Designing a Small Binder for DNA Polymerase Subunit Beta

The binder covers a patch of helix, strand and loop where exposed hydrophobic side chains lie among acidic ones. This surface belongs to DNA polymerase subunit beta from Candidatus Desantisbacteria, possibly a single domain of it.

Target: MKDISIIKNENILEIVLEVAKKLENIFKNRLKNVILYGSYARGNYNKESDIDVMALVDISNEELSKYYGIVVDAIFDLEIEHGIIISVIKKNYQDYNKYLNILPFYKNVYNEGINIYGRN

Starting binder, a 72-residue minibinder: SVEERIEELYEKIMEERADIVEEVGVSDEMIRFLARKFVNAMRKTPEDEWDEAIEEMKEYIDHALAKIAEAQ

Computed backbone of the complex, before any changes:
Amino acid sequence: MKDISIIKNENILEIVLEVAKKLENIFKNRLKNVILYGSYARGNYNKESDIDVMALVDISNEELSKYYGIVVDAIFDLEIEHGIIISVIKKNYQDYNKYLNILPFYKNVYNEGINIYGRN
Amino acid sequence: SVEERIEELYEKIMEERADIVEEVGVSDEMIRFLARKFVNAMRKTPEDEWDEAIEEMKEYIDHALAKIAEAQ
């Protein structure tokens, strides 16, 4: 997975670091990774592109559904401040690693993604 | 068209919430932002998964409206 140092757009870098900080405040030590993927990770974005983020969390997918409201509230502030849509998907860390070589979506996130938070 | 269907869904969702939108005084800019969020989410979603995605987006919109109301 690509390292955060590859991000040259300073505005995007600021936003994704703020997203990671919000997620860290919510999940604490259970937050394992924050990964930027999609057009901003590929470098083919435009003014209408969403910032796509995956949070890998040491919480079961069933239990993760209870965090929807808290995450939405935290991310909404950043969306309004920066005038940009930020899409956050939360996934269980063990499931991501278990299915990384099986599910095309996870494989794509791994191959094109930029690690913003946590061990690469 | 798929685009017209997505827009009709958004309009219905916001019409159902017209009272809170008017009471809070939600700006036109915020209305357009919520529309973009909805449209982008639905465009990324296969149509056979739309029912679940619509409910998630209703929840997003409701959280956003509540947050705006609390800031008053």

The binder's second helix lies mainly against the target's D50, D52, E79, I80 and I85, and its third helix against the target's stretch from Y68 to E79. All structures and binding changes here come from a model's predictions of the interface, not from measurements. Each variant carries substitutions in the binder and is compared with the running best, initially the starting design.

What does F33P+K37Y+N40S do? F33 rests on the target's E79, I80 and I85. K37 forms a salt bridge with the target's E79, touches I85 and hydrogen-bonds to the I86 backbone, while N40 hydrogen-bonds to the target's D50.

Prediction: Predicted affinity decreases sharply, and the model cannot place the binder reliably. Proline may disrupt the helix, and the salt-bridging charge is gone, but the substitutions cannot be judged separately.

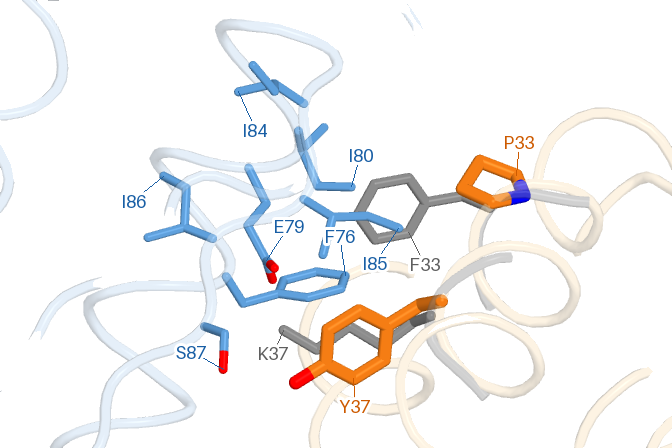
K37Y and F33P laid onto the earlier design's pose near the target's E79, I85 and I86, with old side chains gray, new ones orange and target residues blue. Throughout, dashed lines are the polar contacts of just the one model drawn; some don't hold up in repeat predictions, and the text doesn't count them.

How does R32K fare, at a second-helix position without lasting target contact?

Prediction: The modelled interaction is essentially unchanged. Lysine keeps the positive charge and also stays off the interface.

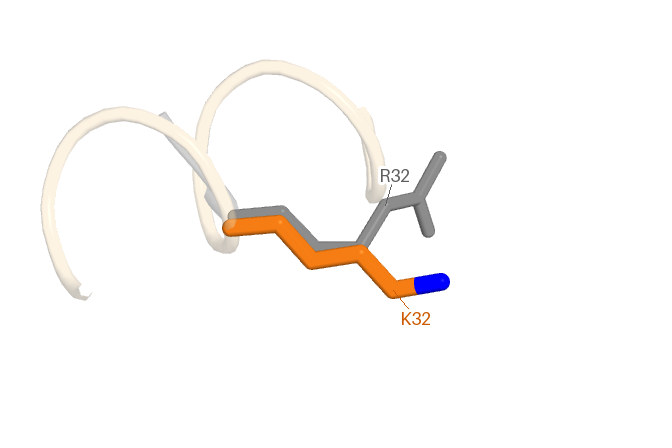
R32K, with no target residue close enough to draw.

What about F33V+K44E+Y60H? Besides F33's hydrophobic contacts, this involves K44's salt bridges to the target's D50 and D52, and Y60, which lies against the target's V72 and F76 and hydrogen-bonds to E79.

Prediction: This variant is expected to be a much weaker binder, with no dependable placement. Glutamate facing aspartates is plausibly repulsive, though shrinking the aromatic residues could matter as much.

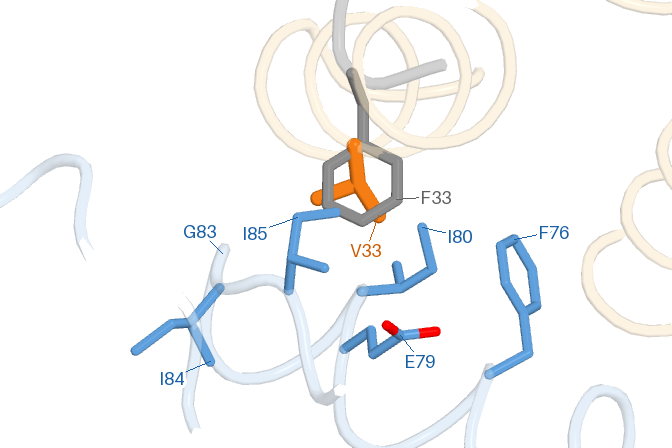
F33V near the target's E79, I80 and I85.

What follows from R36Q, where the second-helix arginine leans on the target's I85?

Prediction: Predicted affinity increases, and this becomes the running best. Glutamine touches the target's E48 as well as I85. F33 now reaches the target's I84, and N40 gains a hydrogen bond to the target's E48 backbone. The shorter, neutral side chain may let the helix settle more snugly.

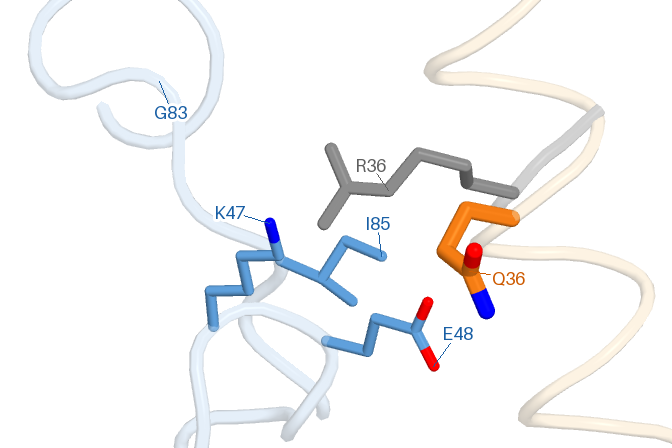
R36Q beside the target's E48 and I85.

With Q36 in place, what does Y60H do alone? The third-helix tyrosine touches the target's V72 and hydrogen-bonds to E79.

Prediction: The calculation strongly disfavors it. Histidine keeps the V72 contact and hydrogen-bonds to the target's Y68 instead of E79. Elsewhere, K37 loses its bond to the target's I86 backbone. Histidine is probably too short to reach E79, and the new bond does not appear to compensate.

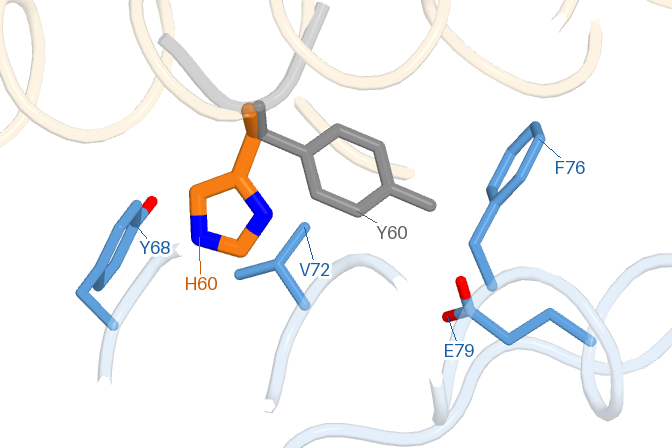
Y60H among the target's Y68, V72, F76 and E79.

What happens with Q36A, where glutamine meets the target's E48 and I85?

Prediction: The modelled interaction gets much weaker. Alanine only grazes I85, and N40 loses its bond to the target's E48 backbone. A methyl group seems too small to fill this space.

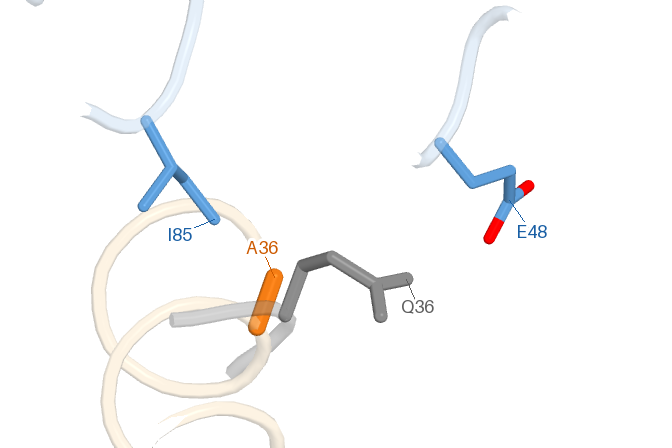
Q36A beside the target's E48 and I85.

What of F33Y+Q36L+E59M? F33 sits against the target's E79, I84 and I85, Q36 against its E48 and I85, and E59 against its Y68.

Prediction: The combination is predicted to weaken binding greatly. Leucine and methionine retain their predecessors' partners, while tyrosine hydrogen-bonds to E79 but leaves I84. E56 also stops resting on the target's Y68. These modest shifts do not clearly explain so large a drop.

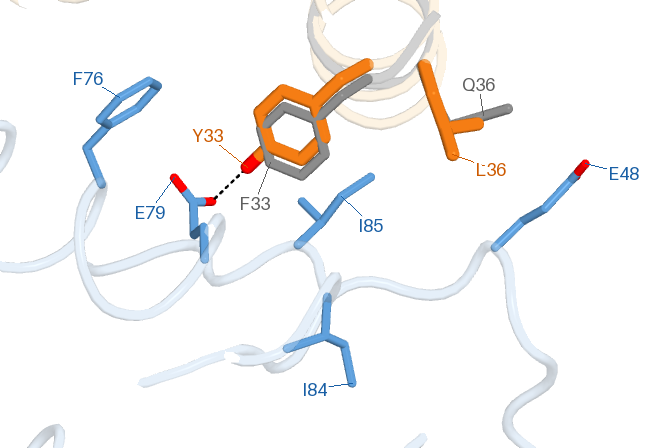
F33Y and Q36L near the target's E48, E79, I84 and I85.

How does F33R compare, exchanging the ring that lies on the target's E79, I84 and I85 for a positive side chain?

Prediction: Predicted affinity decreases steeply. Arginine hydrogen-bonds to the E79 backbone and touches the target's G83, but leaves both isoleucines. Despite the acid nearby, this spot appears to need hydrophobic coverage.

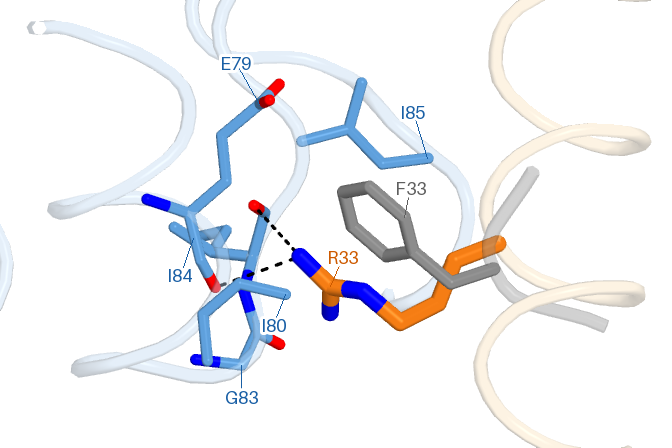
F33R near the target's E79, G83, I84 and I85.

What does H63T bring? This third-helix histidine touches the target's V72 and hydrogen-bonds to D73.

Prediction: The variant is expected to be a stronger binder and becomes the running best. Threonine nestles against V72 and D73. K67 trades its bond to the target's D73 backbone for a salt bridge with that residue, and Y60 rests on the target's E79, although Q36 slips off the target's E48. The gain may come from these neighbors adjusting.

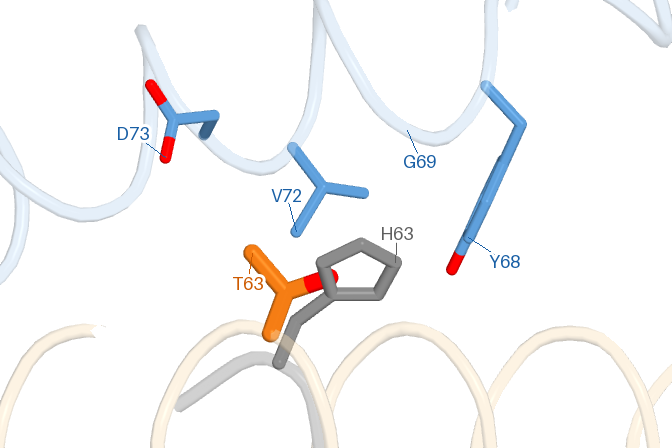
H63T beside the target's V72 and D73.

On the design carrying Q36 and T63, what does D19E do in the first helix, away from the interface?

Prediction: Predicted affinity holds about level. The charge is conserved, and glutamate finds no target partner.

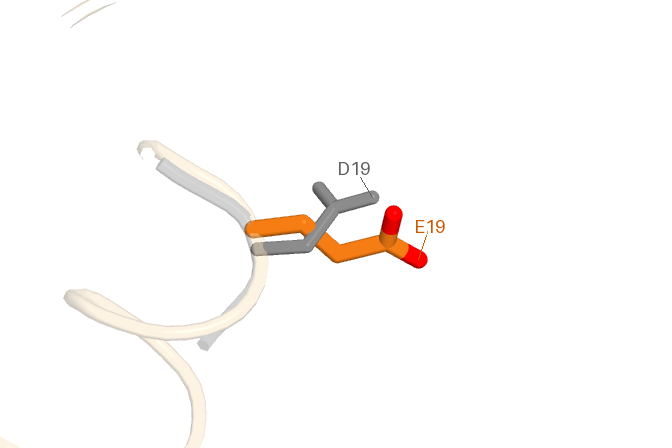
D19E, with no target residue within drawing range.

And D48S, in a binder loop that keeps no hold on the target?

Prediction: The calculation is largely indifferent. Serine also stays clear of the target, so this charge seems dispensable.

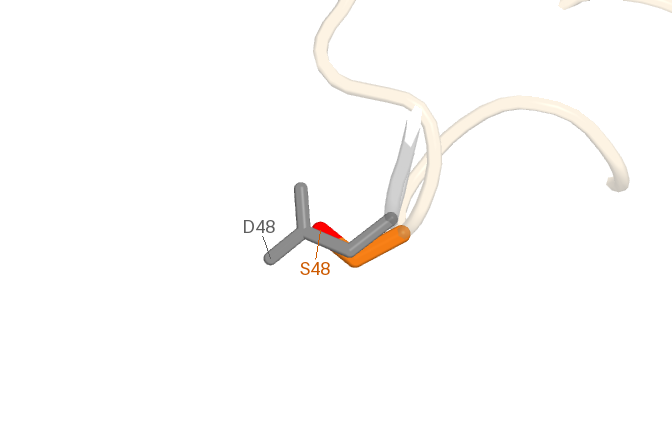
D48S, with no target residue near enough to show.

What does Q36A do in this background, where glutamine touches only the target's I85?

Prediction: Once again it is predicted to weaken binding substantially. Alanine scarcely reaches I85, and Y60 no longer rests on the target's E79. Since Q36 was already off the target's E48, covering I85 looks important in itself.

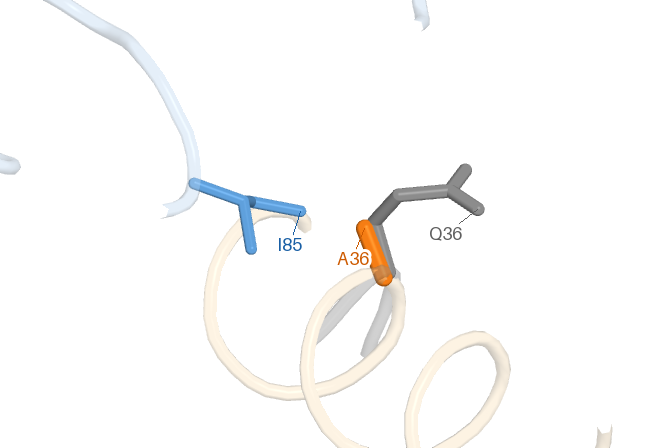
Q36A next to the target's I85.

How about V39A, on the second helix but without a regular target partner?

Prediction: The modelled interaction stays much the same. Alanine makes no lasting contact either. Y60 stops resting on the target's E79 here too, suggesting that this particular contact matters little.

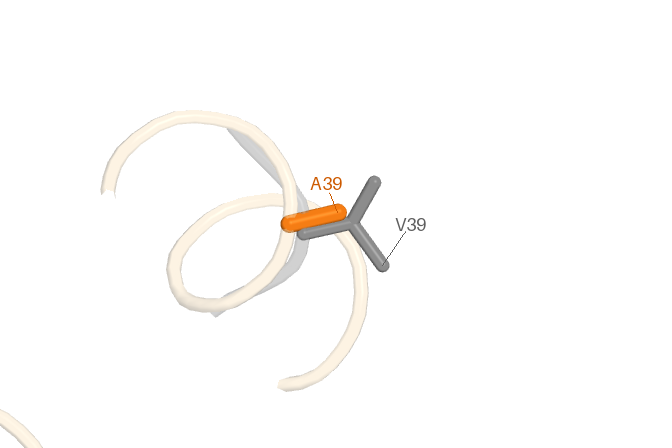
V39A, with no target residue close enough to draw.

What comes of F33Y+K44M+Y60F? F33 covers the target's E79, I80, I84 and I85, K44 pairs with its D50 and D52, and Y60 touches its V72 and F76 while hydrogen-bonding to E79.

Prediction: The calculation heavily disfavors this variant and settles on no trustworthy arrangement. Methionine cannot form salt bridges and phenylalanine lacks the hydroxyl, so lost polar anchors are a plausible cause, though none is isolated.

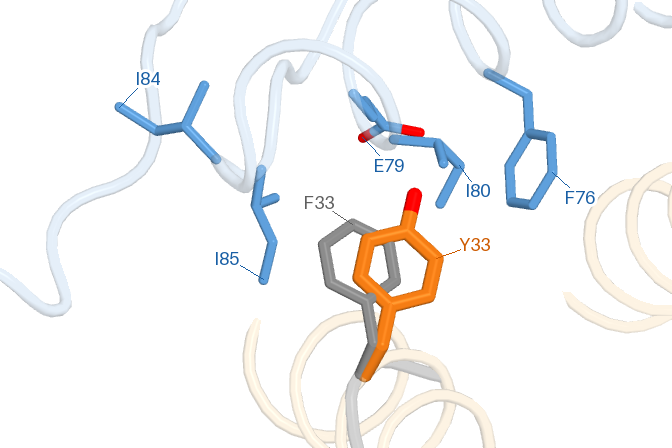
F33Y laid onto the earlier design's pose near the target's E79, I80, I84 and I85.

What about K37I alone? The lysine pairs with the target's E79, lies along I85 and hydrogen-bonds to the I86 backbone.

Prediction: A far weaker binder is expected, and its position becomes uncertain. Isoleucine could offer hydrophobic contact, but the lysine's charged tip probably does the essential work.

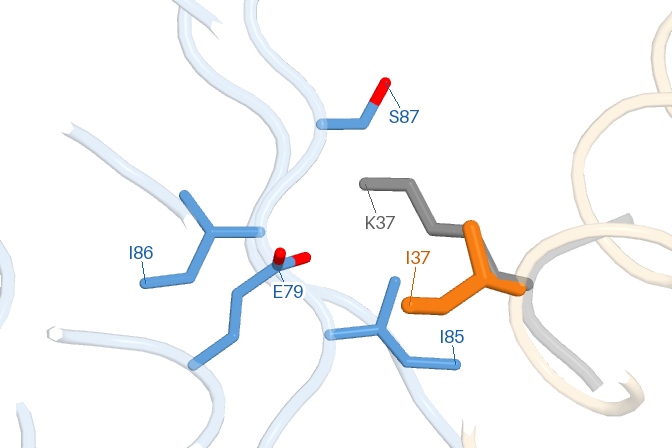
K37I near the target's E79, I85 and I86.

How does F33M+Y60F+K67R fare? F33 covers the target's isoleucine cluster, Y60 hydrogen-bonds to its E79, and K67 touches its F76 while forming salt bridges with D73 and D77.

Prediction: Predicted affinity decreases greatly, leaving no reliable complex to inspect. Each substitution looks conservative, yet losing the ring at 33 or the hydroxyl at 60 could be costly. The part played by R67 is unknown.

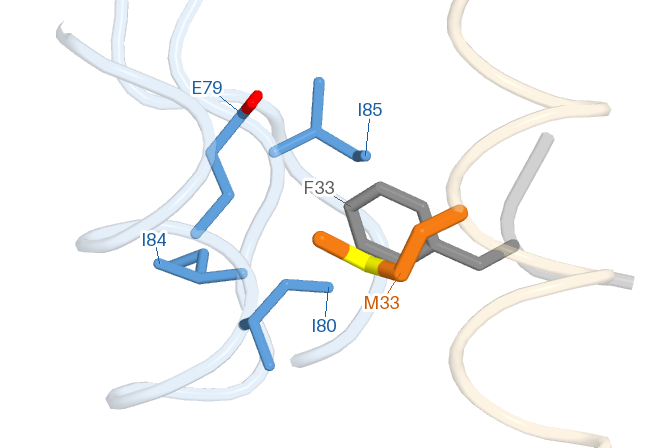
F33M near the target's E79, I80, I84 and I85.

What results from I13V+E49Y+T63R? The binder's I13 and E49, in the first helix and a loop, lie off the interface, while T63 touches the target's V72 and D73.

Prediction: The set is predicted to strengthen binding and becomes the running best. Arginine lies along the target's G69 and V72, hydrogen-bonds to the G69 backbone and takes over the D73 salt bridge from K67. Q36 regains the target's E48. Because V13 and Y49 remain off the interface, R63 is the likeliest contributor, but it is not tested alone.

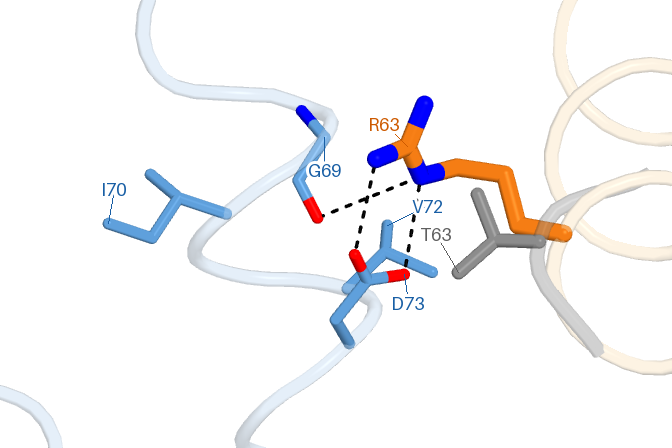
T63R beside the target's G69, V72 and D73.

With those substitutions carried forward, what does F33Y+K44N+A64L do? F33 meets the target's E79, I84 and I85, K44 pairs with its D50 and D52, and A64 sits against its F76.

Prediction: The modelled interaction gets far weaker, with no convincing docked position. Asparagine removes the charge, leucine may crowd F76, and tyrosine adds a polar group beside isoleucines. Any of these could be responsible.

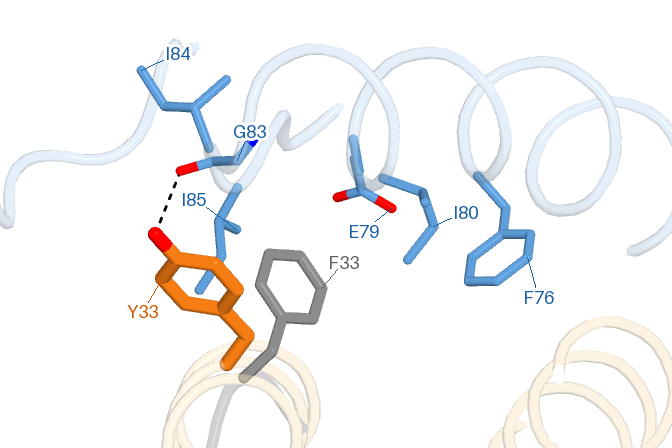
F33Y near the target's E79, I84 and I85.

What about K12E+I31K+I54V, spread across the three helices at positions that do not engage the target?

Prediction: Predicted affinity hardly moves, so the running best stands. The new residues remain off the interface, and N40 loses its hydrogen bond to the target's D50 at little apparent cost.

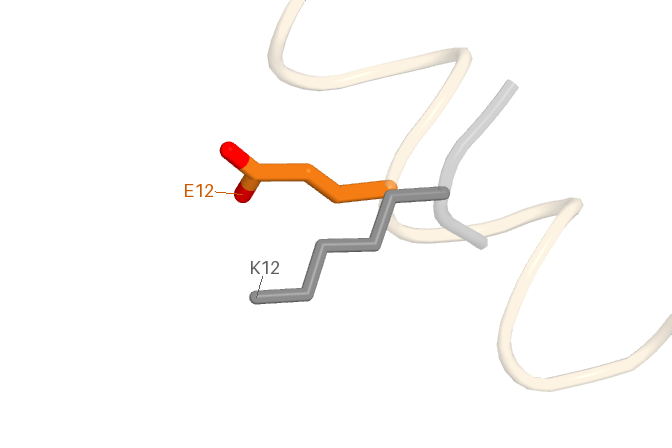
K12E, with no target residue within drawing range.

The overall best design differs from the start by I13V+R36Q+E49Y+H63R. It is expected to be a much stronger binder, and its interface is modelled with confidence.

Final binder: SVEERIEELYEKVMEERADIVEEVGVSDEMIRFLAQKFVNAMRKTPEDYWDEAIEEMKEYIDRALAKIAEAQ

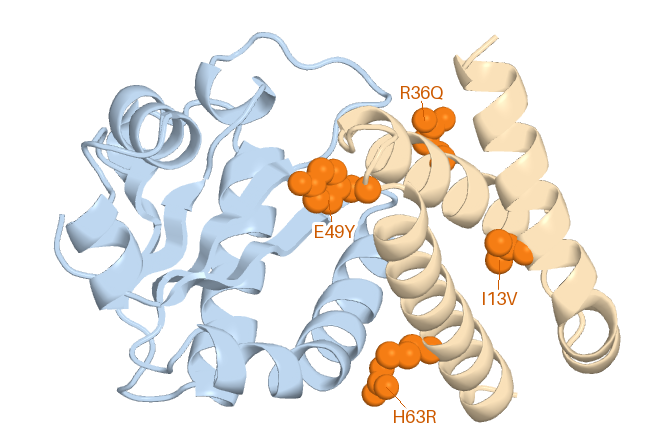
The whole final complex, with the target pale blue, the binder pale orange and side chains that differ from the start as orange spheres.

What, then, does this target want? The predictions favor hydrophobic coverage bordered by positive charges. On the binder's second helix, that means phenylalanine at 33 over the target's I84 and I85, glutamine at 36 against I85, and lysine at 37 reaching E79 and the I86 backbone. On the third, it means tyrosine at 60, long enough to hydrogen-bond to the target's E79. Position 63 does better with threonine than histidine, and the best design places arginine there, facing the target's D73.

The favored design also keeps K44 by the target's D50 and D52, K67 by its D77, and M30 and A64 against its F76, though none is tested alone. The predictions argue against arginine at 33, alanine at 36, isoleucine at 37 and histidine at 60. Every combination that replaces F33 or K44 is also disfavored, whereas substitutions confined to positions off the interface make little predicted difference.